# Swaps on a Minibinder for a DUF4424 Domain

The target is a DUF4424 domain-containing protein from unclassified Mesorhizobium.

Target sequence: MRLRIMALALVALTGRVLASQVQGVEECRNITSDPERLACYDAIPTSGGEKAPVQLAKSFYNVLARDTYRGINAPRIELHVAFANSTDKPVKALSVLIRIRDAFGDDVLVTEAKMDIDIEPHTQSSATPYFYWEDNEFDPGSAYRRILNPVSSKTAQTDVTVKKILYRDGSVDSY

Starting minibinder, the first current lead: MKFILKKREEIDDLEIDFFEDDEDGTLIEIFRISDDDPNNADLIAIFRFDKDGNLIDAELGRL

Backbone model:
């Protein structure tokens, strides 16, 4: 039990714990500056890249029946969106990931979409723009049919994540 | 359509956003303030005025 047994147990436990946990944390720990060290810990990824500096500010749904006098030729669901631009650069377009979950948190729609949208620096767009899905009565698996119940019952959990930003100067950032 | 946010006012639990476009007039969006979920805003109303100040469209939030 003496020194030999304790040494073997310490090496085994120390080796597993240090090797598996310390790789990212140890690098952060060596940063002298407190603000930079905190930023390092916050940057340890749990998923993808950094958050975009253009973020969803507001969204709401409209559920519309067919109304040919208003140019609505099939039932549709509109997701209206407004974005806040926290950059110094005017925005010209966005690419987003739309994730809609039901009340149980299960995905009912995950899709990418693009929107032409002008957003001046350090301000918010209006919520006039929207994404939409039209009903197709011959396609029960359509996006319209999948989201109709969660949207209509106001139980949908909606996330719109900005994936790409096209700025007016032509540059593109990805997230 | 390039509505630019010019003014935001908060009155009680409402947020009132005023947008302008040089050619398309004024847009007013009214929301109930929520600190929990920006992805599910409570739209109260949207009003649109032409550049002469006439009300040309109104949309009420779902009840």
């Amino acid at each position: 039990m003496r020194l030999r047994i304790m040494a073997l147990a310490l090496v085994a436990l120390t080796g597993r714990v240090l090797a598996s946990q310390v790789q990212g944390v140890e690098e952060c720990r060596n940063i002298t500056s407190d603000p930079e060290r905190l930023a390092c810990y916050d940057a340890i990824p749990t998923s993808g890249g950094e958050k975009a500096p253009v973020q969803l500010a507001k969204s709401f749904y409209n559920v519309l029946a067919r109304d040919t006098y208003r140019g609505i030729n099939a039932p549709r669901i509109e997701l209206h969106v407004a974005f806040a631009n926290s950059t110094d650069k005017p925005v010209k377009a966005l690419s987003v990931l739309i994730r809609i979950r039901d009340a149980f948190g299960d995905d009912v729609l995950v899709t990418e979409a693009k929107m032409d949208i002008d957003i001046e620096p350090h301000t918010q767009s209006s919520a006039t723009p929207y994404f939409y899905w039209e009903d197709n009565e011959f396609d029960p698996g359509s996006a319209y049919r999948r989201i109709l119940n969660p949207v209509s019952s106001k139980t949908a959990q909606t996330d719109v994540t900005v994936k790409k930003i096209l700025y007016r100067d032509g540059s593109v950032d990805s997230y | 359509m390039k509505f630019i946010l010019k003014k935001r006012e908060e009155i009680d639990d409402l947020e009132i956003d005023f947008f302008e476009d040089d050619e398309d007039g004024t847009l007013i969006e009214i929301f109930r303030i929520s600190d929990d979920d920006p992805n599910n805003a409570d739209l109260i109303a949207i009003f649109r005025f032409d550049k002469d100040g006439n009300l040309i469209d109104a949309e009420l939030g779902r009840l």

Structures here are computed models, and each verdict rests on predicted interface scores, not on measured binding.

## Trial 1: L5D/F19M/R62H

What happens when three binder positions change at once? In the current lead, L5 on strand 1 lies lightly against the target's T123 and Q124. F19 on strand 2 packs against target S125 and S126, and the side chain of R62, in a loop near the end of the chain, hydrogen-bonds to the backbone of target Y61.

Result: The mutant is expected to be a far weaker binder, and the starting design stays in the lead. The model cannot place it with confidence, so no new contacts can be read. L5D puts a charge where a greasy side chain was and F19M removes an aromatic ring, either of which could hurt, but the trial cannot separate the three swaps.

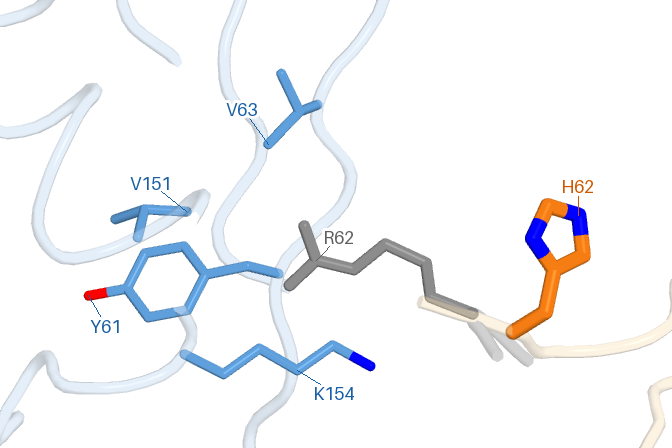
R62H laid onto the earlier design's pose, with the old side chain gray, the new one orange and target residues Y61, V63, V151 and K154 blue. Only one of the repeated predictions is pictured each time, with dashes for its possible hydrogen bonds; some don't hold up in repeat predictions, and the text doesn't count them.

## Trial 2: I4V

Does trimming one carbon from a strand 1 side chain matter? I4 of the binder packs against E120 in a target loop.

Result: The predicted effect is neutral, and the lead does not change. V4 rests on target T123 instead of E120. Isoleucine and valine are both branched and greasy, which probably explains why so little is gained or lost.

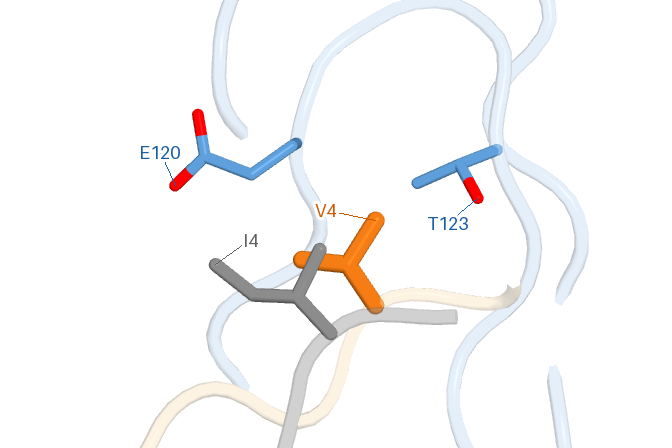
I4V, with target residues E120 and T123.

## Trial 3: N39W

Can a large aromatic side chain serve at loop position 39? N39 packs on target L56, its backbone hydrogen-bonds to S59, and its side chain hydrogen-bonds to the backbone of T158.

Result: The mutant is a poorer predicted binder, so N39 stays. W39 packs on T158 but loses the contact with L56 and both hydrogen bonds. The likely reason is size: the bulky ring seems not to fit while the loop keeps its close pairing with the target.

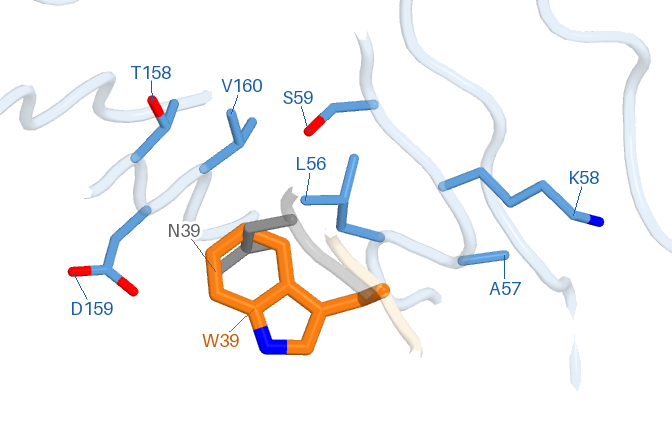
N39W, with target residues L56, A57, K58, S59, T158, D159 and V160.

## Trial 4: L5Y/F31A

What if one side chain grows while another shrinks? L5 touches target T123 and Q124 only lightly. F31, on strand 3, packs on target K58 and F60.

Result: The pair is strongly disfavored by the calculation, and neither swap is kept. Y5 now packs on Q124, but A31 keeps only a faint contact with K58 and none with F60. The binder also shifts: F3 gains packing on S126 and E29 a salt bridge with K58, while I4 loses E120. Losing the aromatic bulk of F31 is a plausible cause, though L5Y came with it and may share the blame.

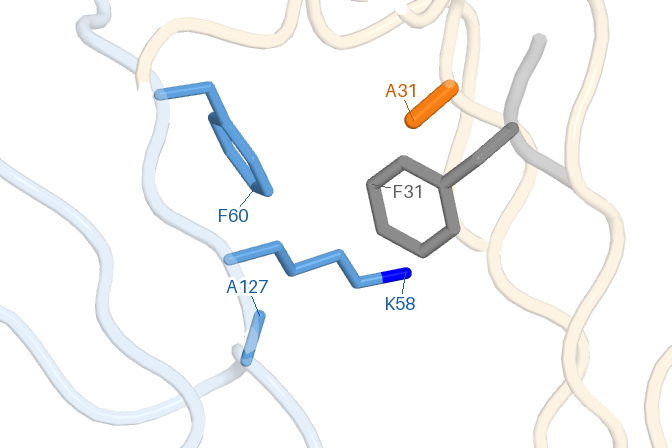
F31A, with target residues K58, F60 and A127.

## Trial 5: E15D/N39Q/R62E

Can three polar or charged swaps improve on the current lead? E15 on strand 2 forms a salt bridge with target K58. N39 has the contacts with L56, S59 and T158 described above, and R62 hydrogen-bonds to the backbone of Y61.

Result: The mutant is inferior by the score, and all three swaps are dropped. D15 keeps the salt bridge with K58, and E62 gains one with K154. Q39 still packs on L56, hydrogen-bonds to its backbone and pairs backbone to backbone with S59, but loses T158. Nearby, A41 loses its packing on K58 and its backbone pairing with S59. That loss may outweigh the new charge pair, but no single swap can be held responsible.

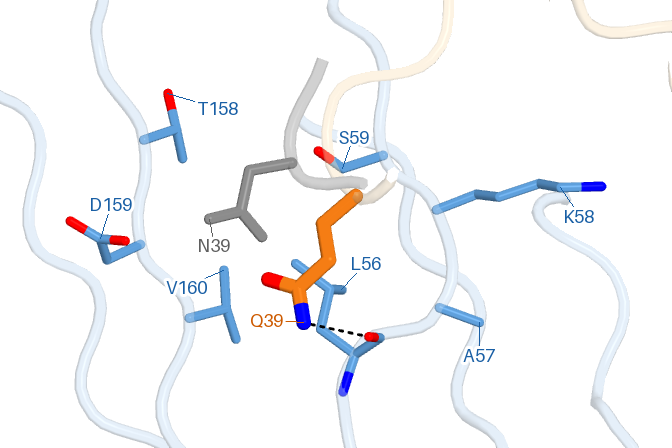
N39Q, with target residues L56, A57, K58, S59, T158, D159 and V160.

## Trial 6: E59K

Does reversing a charge on strand 5 change the prediction? E59 hydrogen-bonds to target N62.

Result: The calculation sees almost no difference, and E59 stays. K59 sits loosely near target N62, E78 and H80, and N39 loses its packing on L56. The positive lysine near negative E78 may make up for the lost hydrogen bond.

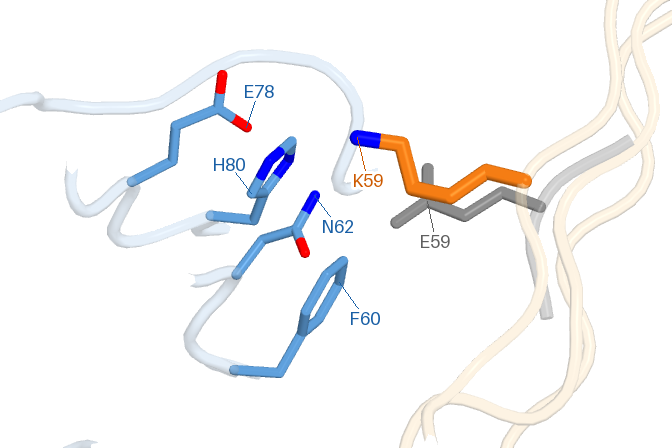
E59K, with target residues F60, N62, E78 and H80.

## Trial 7: F19Y

What does one added hydroxyl do on strand 2? F19 packs on target S125 and S126, a polar stretch of loop.

Result: The predicted effect is negative, and F19 stays. Yet Y19 keeps both serine contacts and adds side-chain hydrogen bonds to Q124 and to the backbone of S125, while F3 gains packing on S126. The contacts look richer, so they do not explain the lower rank.

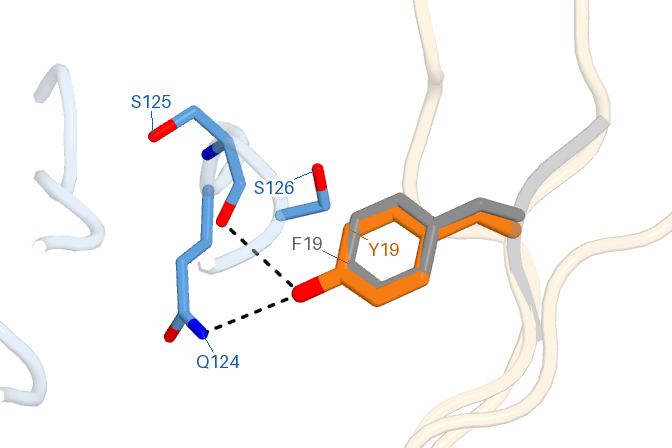
F19Y, with target residues Q124, S125 and S126.

## Trial 8: N39V

How does a compact, greasy side chain fare at position 39? N39 still packs on L56 and hydrogen-bonds to S59 and to the backbone of T158.

Result: The mutant is a better predicted binder and becomes the current lead, so V39 is carried forward. V39 packs on L56, A57 and K58 and pairs backbone to backbone with S59. The bond to T158 is gone, as is a salt bridge between D17 and K58. Valine probably suits this spot because it is greasy enough to pack yet smaller than tryptophan.

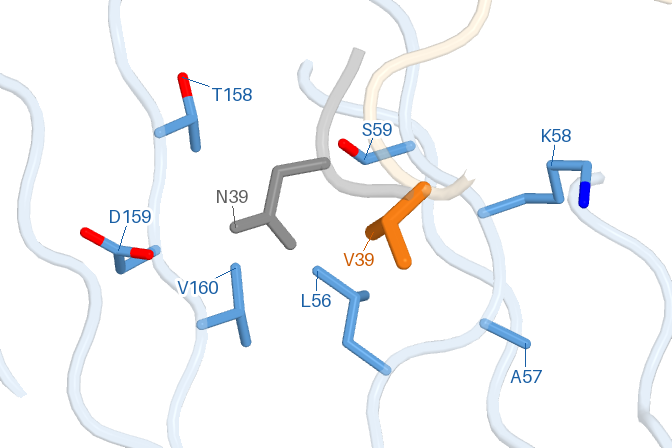
N39V, with target residues L56, A57, K58, S59, T158, D159 and V160.

## Trial 9: L43Q

Can a polar side chain replace a greasy one on strand 4? L43 packs on the aromatic ring of target F60.

Result: The swap is disfavored by the calculation, and L43 stays. Q43 still packs on F60, and D17 regains its salt bridge with K58, but the backbones of R62 and L63 lose their hydrogen bonds to K154. A polar amide is probably a poorer partner than leucine for a greasy ring.

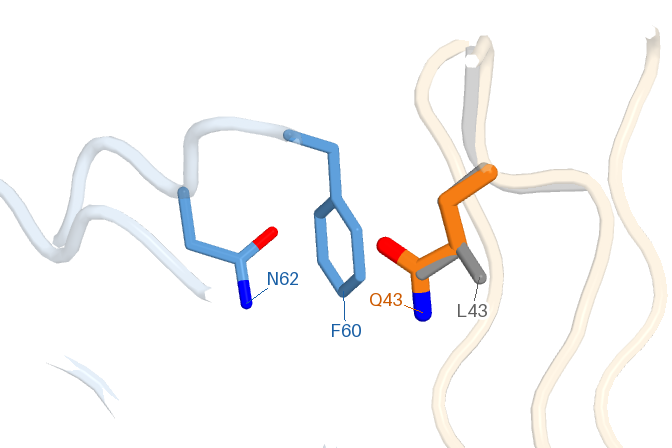
L43Q, with target residues F60 and N62.

## Trial 10: D17L/L43Q/R62E

What if L43Q is joined by two swaps that change charge? D17, on strand 2, now barely meets target Q124, and L43 packs on F60. R62 packs on K154, hydrogen-bonds to it through the backbone, and reaches the backbones of Y61 and V151 with its side chain.

Result: The mutant is expected to be a much weaker binder, and the N39V design still leads. No trustworthy pose emerges, so the new contacts are unknown. L43Q is unfavorable by itself and may contribute here, but the rest of the drop cannot be assigned.

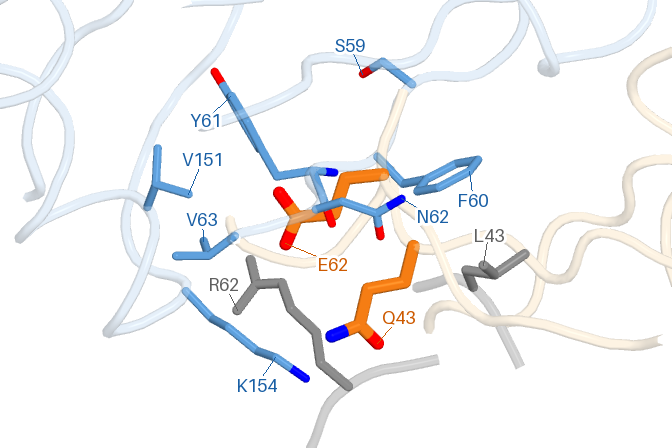
R62E and L43Q laid onto the earlier design's pose, with target residues S59, F60, Y61, N62, V63, V151 and K154.

## Trial 11: I44V

Does a strand 4 residue that has no steady contact with the target affect the score? I44 is such a residue.

Result: The predicted effect is close to nil, and I44 stays. V44 does not touch the target either, although the side chain of N40 gains a hydrogen bond to the backbone of T158. A small change between similar greasy residues, away from the target, plausibly matters little.

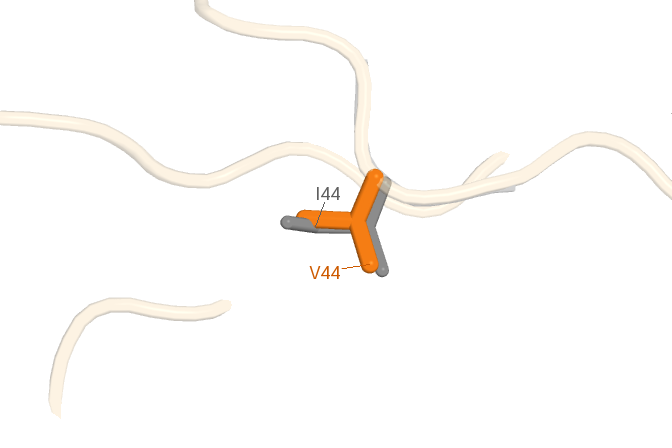
I44V, with no target residue close enough to be drawn.

## Trial 12: I33F

Would a ring do better than a branched chain at loop position 33? I33 packs on target K58.

Result: The mutant is a poorer predicted binder, and I33 is kept. F33 has no steady contact with the target, so the packing on K58 is lost. The larger, flat ring may simply fit this spot less well.

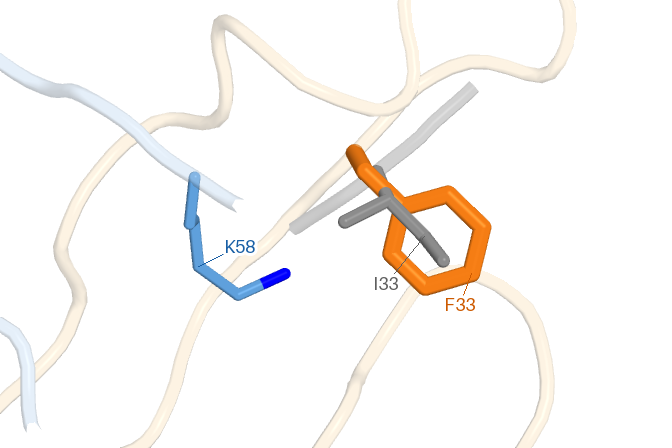
I33F, with target residue K58.

## Trial 13: D17E

Can a longer acidic side chain make more of position 17? D17 only grazes target Q124.

Result: The mutant is inferior by the score, so D17 stays. E17 does reach further, with a salt bridge to K58 and a hydrogen bond to Q124, while the backbone of R62 loses its bond to K154. The gains look favorable on paper, and the contacts give no clear reason for the drop.

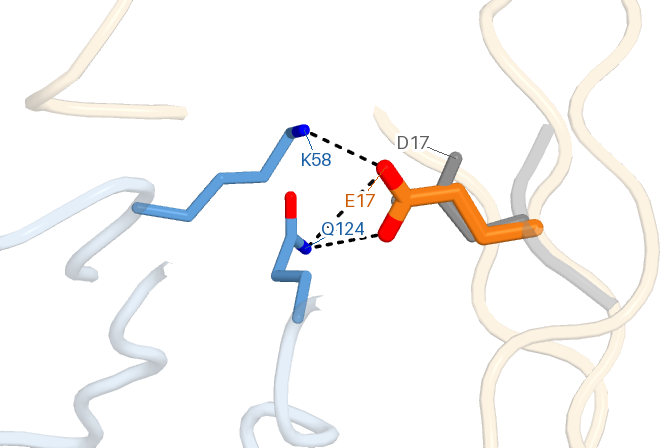
D17E, with target residues K58 and Q124.

## Trial 14: I28V

Is strand 3 sensitive to a slight trim away from the target? I28 makes no steady contact with it.

Result: The score barely separates the mutant from the current lead, and I28 stays. V28 makes no steady contact either, which fits a mild swap between two greasy side chains.

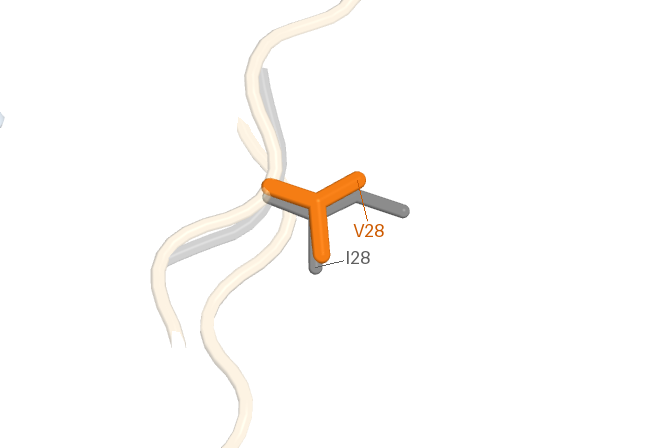
I28V, with no target residue close enough to be drawn.

## Trial 15: A41K

What does a long, positively charged side chain do at loop position 41? A41 packs on target K58 and pairs backbone to backbone with S59.

Result: The swap is heavily disfavored by the calculation, and A41 stays. K41 keeps both contacts, D17 and E29 form salt bridges with K58, and F3 packs on S126, while the backbone of R62 loses K154. The likely problem is repulsion, since the swap sets a positive lysine against the target's own positive K58.

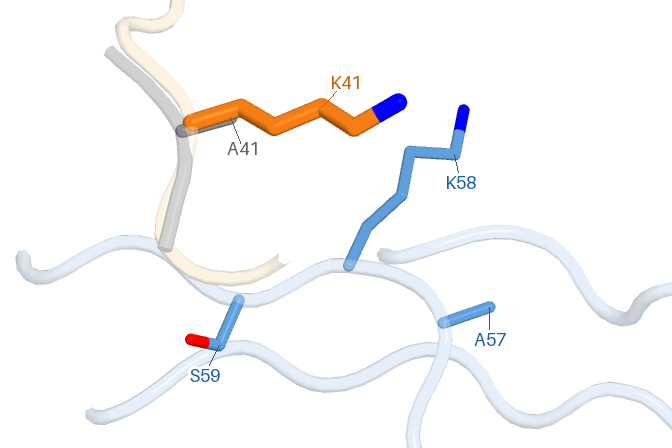
A41K, with target residues A57, K58 and S59.

## Trial 16: F3V/A41V

What if position 41 grows without gaining charge, while strand 1 gets a smaller side chain? F3 has no steady target contact, and A41 has the K58 and S59 contacts just described.

Result: The predicted effect is positive, and both swaps join V39 in the current lead. V3 packs on S126. V41 packs on K58 and F60 and keeps its pairing with S59. I46 loses F60, and the backbones of R62 and L63 lose K154. Extra greasy contact probably helps, but the trial does not divide the credit.

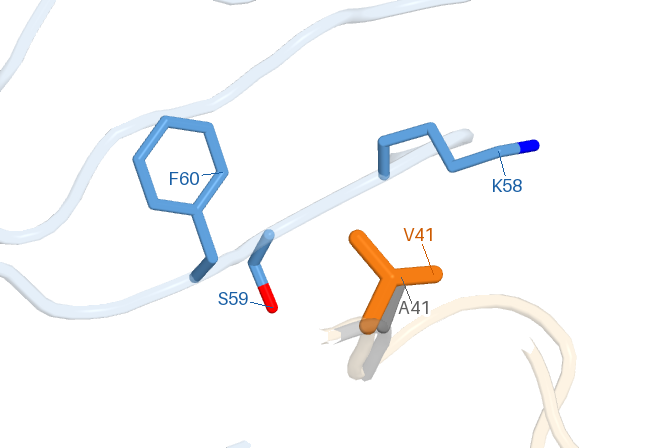
A41V, with target residues K58, S59 and F60.

## Trial 17: D17L/F19Y/R62E

How do three swaps seen earlier in other settings behave together on this lead? D17 barely meets Q124, F19 packs on S125 and S126, and positive R62 sits near positive K154.

Result: The mutant is superior by the score, and all three swaps are carried forward. L17 lightly touches K58 and Q124. Y19 packs on both serines and hydrogen-bonds to Q124 and the backbone of S125. E62 lies loosely near V63 and L64. V3 now packs on S125, and the backbones of L5 and P38 bond to T123 and K58, while E29 loses its packing on A127 and V41 its packing on F60. Removing the like charge near K154 may help, but the swaps are not separated.

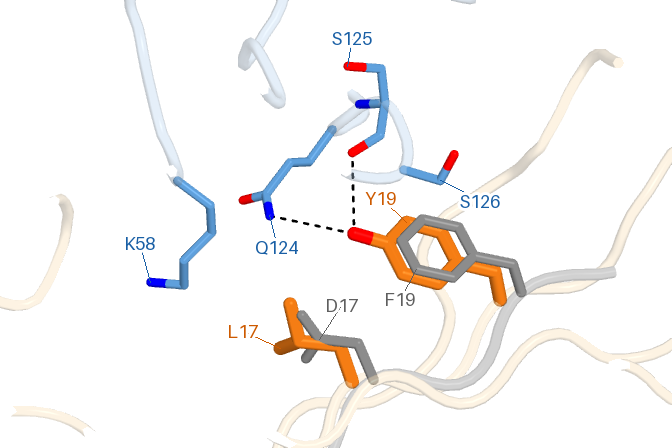
F19Y and D17L, with target residues K58, Q124, S125 and S126.

## The final design

The last lead is the overall best, and it is a far better predicted binder than the start. It carries F3V, D17L, F19Y, N39V, A41V and R62E.

Final design: MKVILKKREEIDDLEILFYEDDEDGTLIEIFRISDDDPVNVDLIAIFRFDKDGNLIDAELGEL

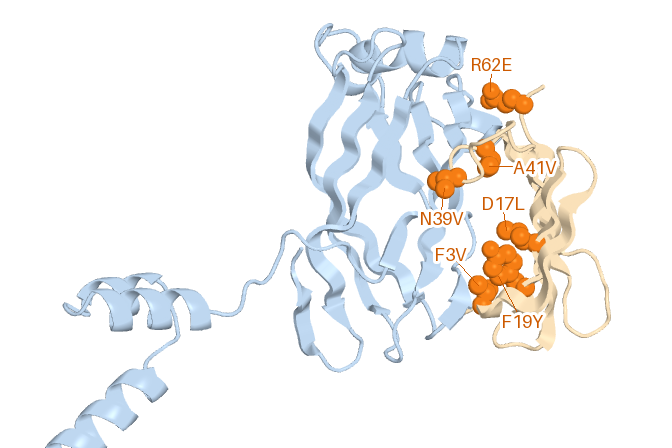
The whole final complex, with the target pale blue, the binder pale orange and the side chains that differ from the start as orange spheres.

## What this target wants from a binder

The predictions favor a compact, greasy patch over target L56 to F60. At binder position 39, valine is favored, tryptophan is not, and glutamine appears only in an unfavorable group. At 41, a small greasy residue suits the spot and lysine does not; valine's benefit there is shared with F3V. Leucine at 43 is favored over glutamine against F60. Phenylalanine at 31 seems worth keeping, though its loss was tested only alongside L5Y, and isoleucine at 33 is favored over phenylalanine.

Charge should complement the target. K58 pairs with acidic E15, and K154 pairs with D42 in the final model, so added positive charge near either lysine is best avoided.

Some positions depend on their surroundings. Tyrosine at 19 is unfavorable alone in the starting design but part of the favored final set. Leucine at 17 and glutamate at 62 appear in both losing and winning groups, so they are best retested in each new design. Positions 4, 28, 44 and 59 tolerate the single swaps tried and offer little predicted gain.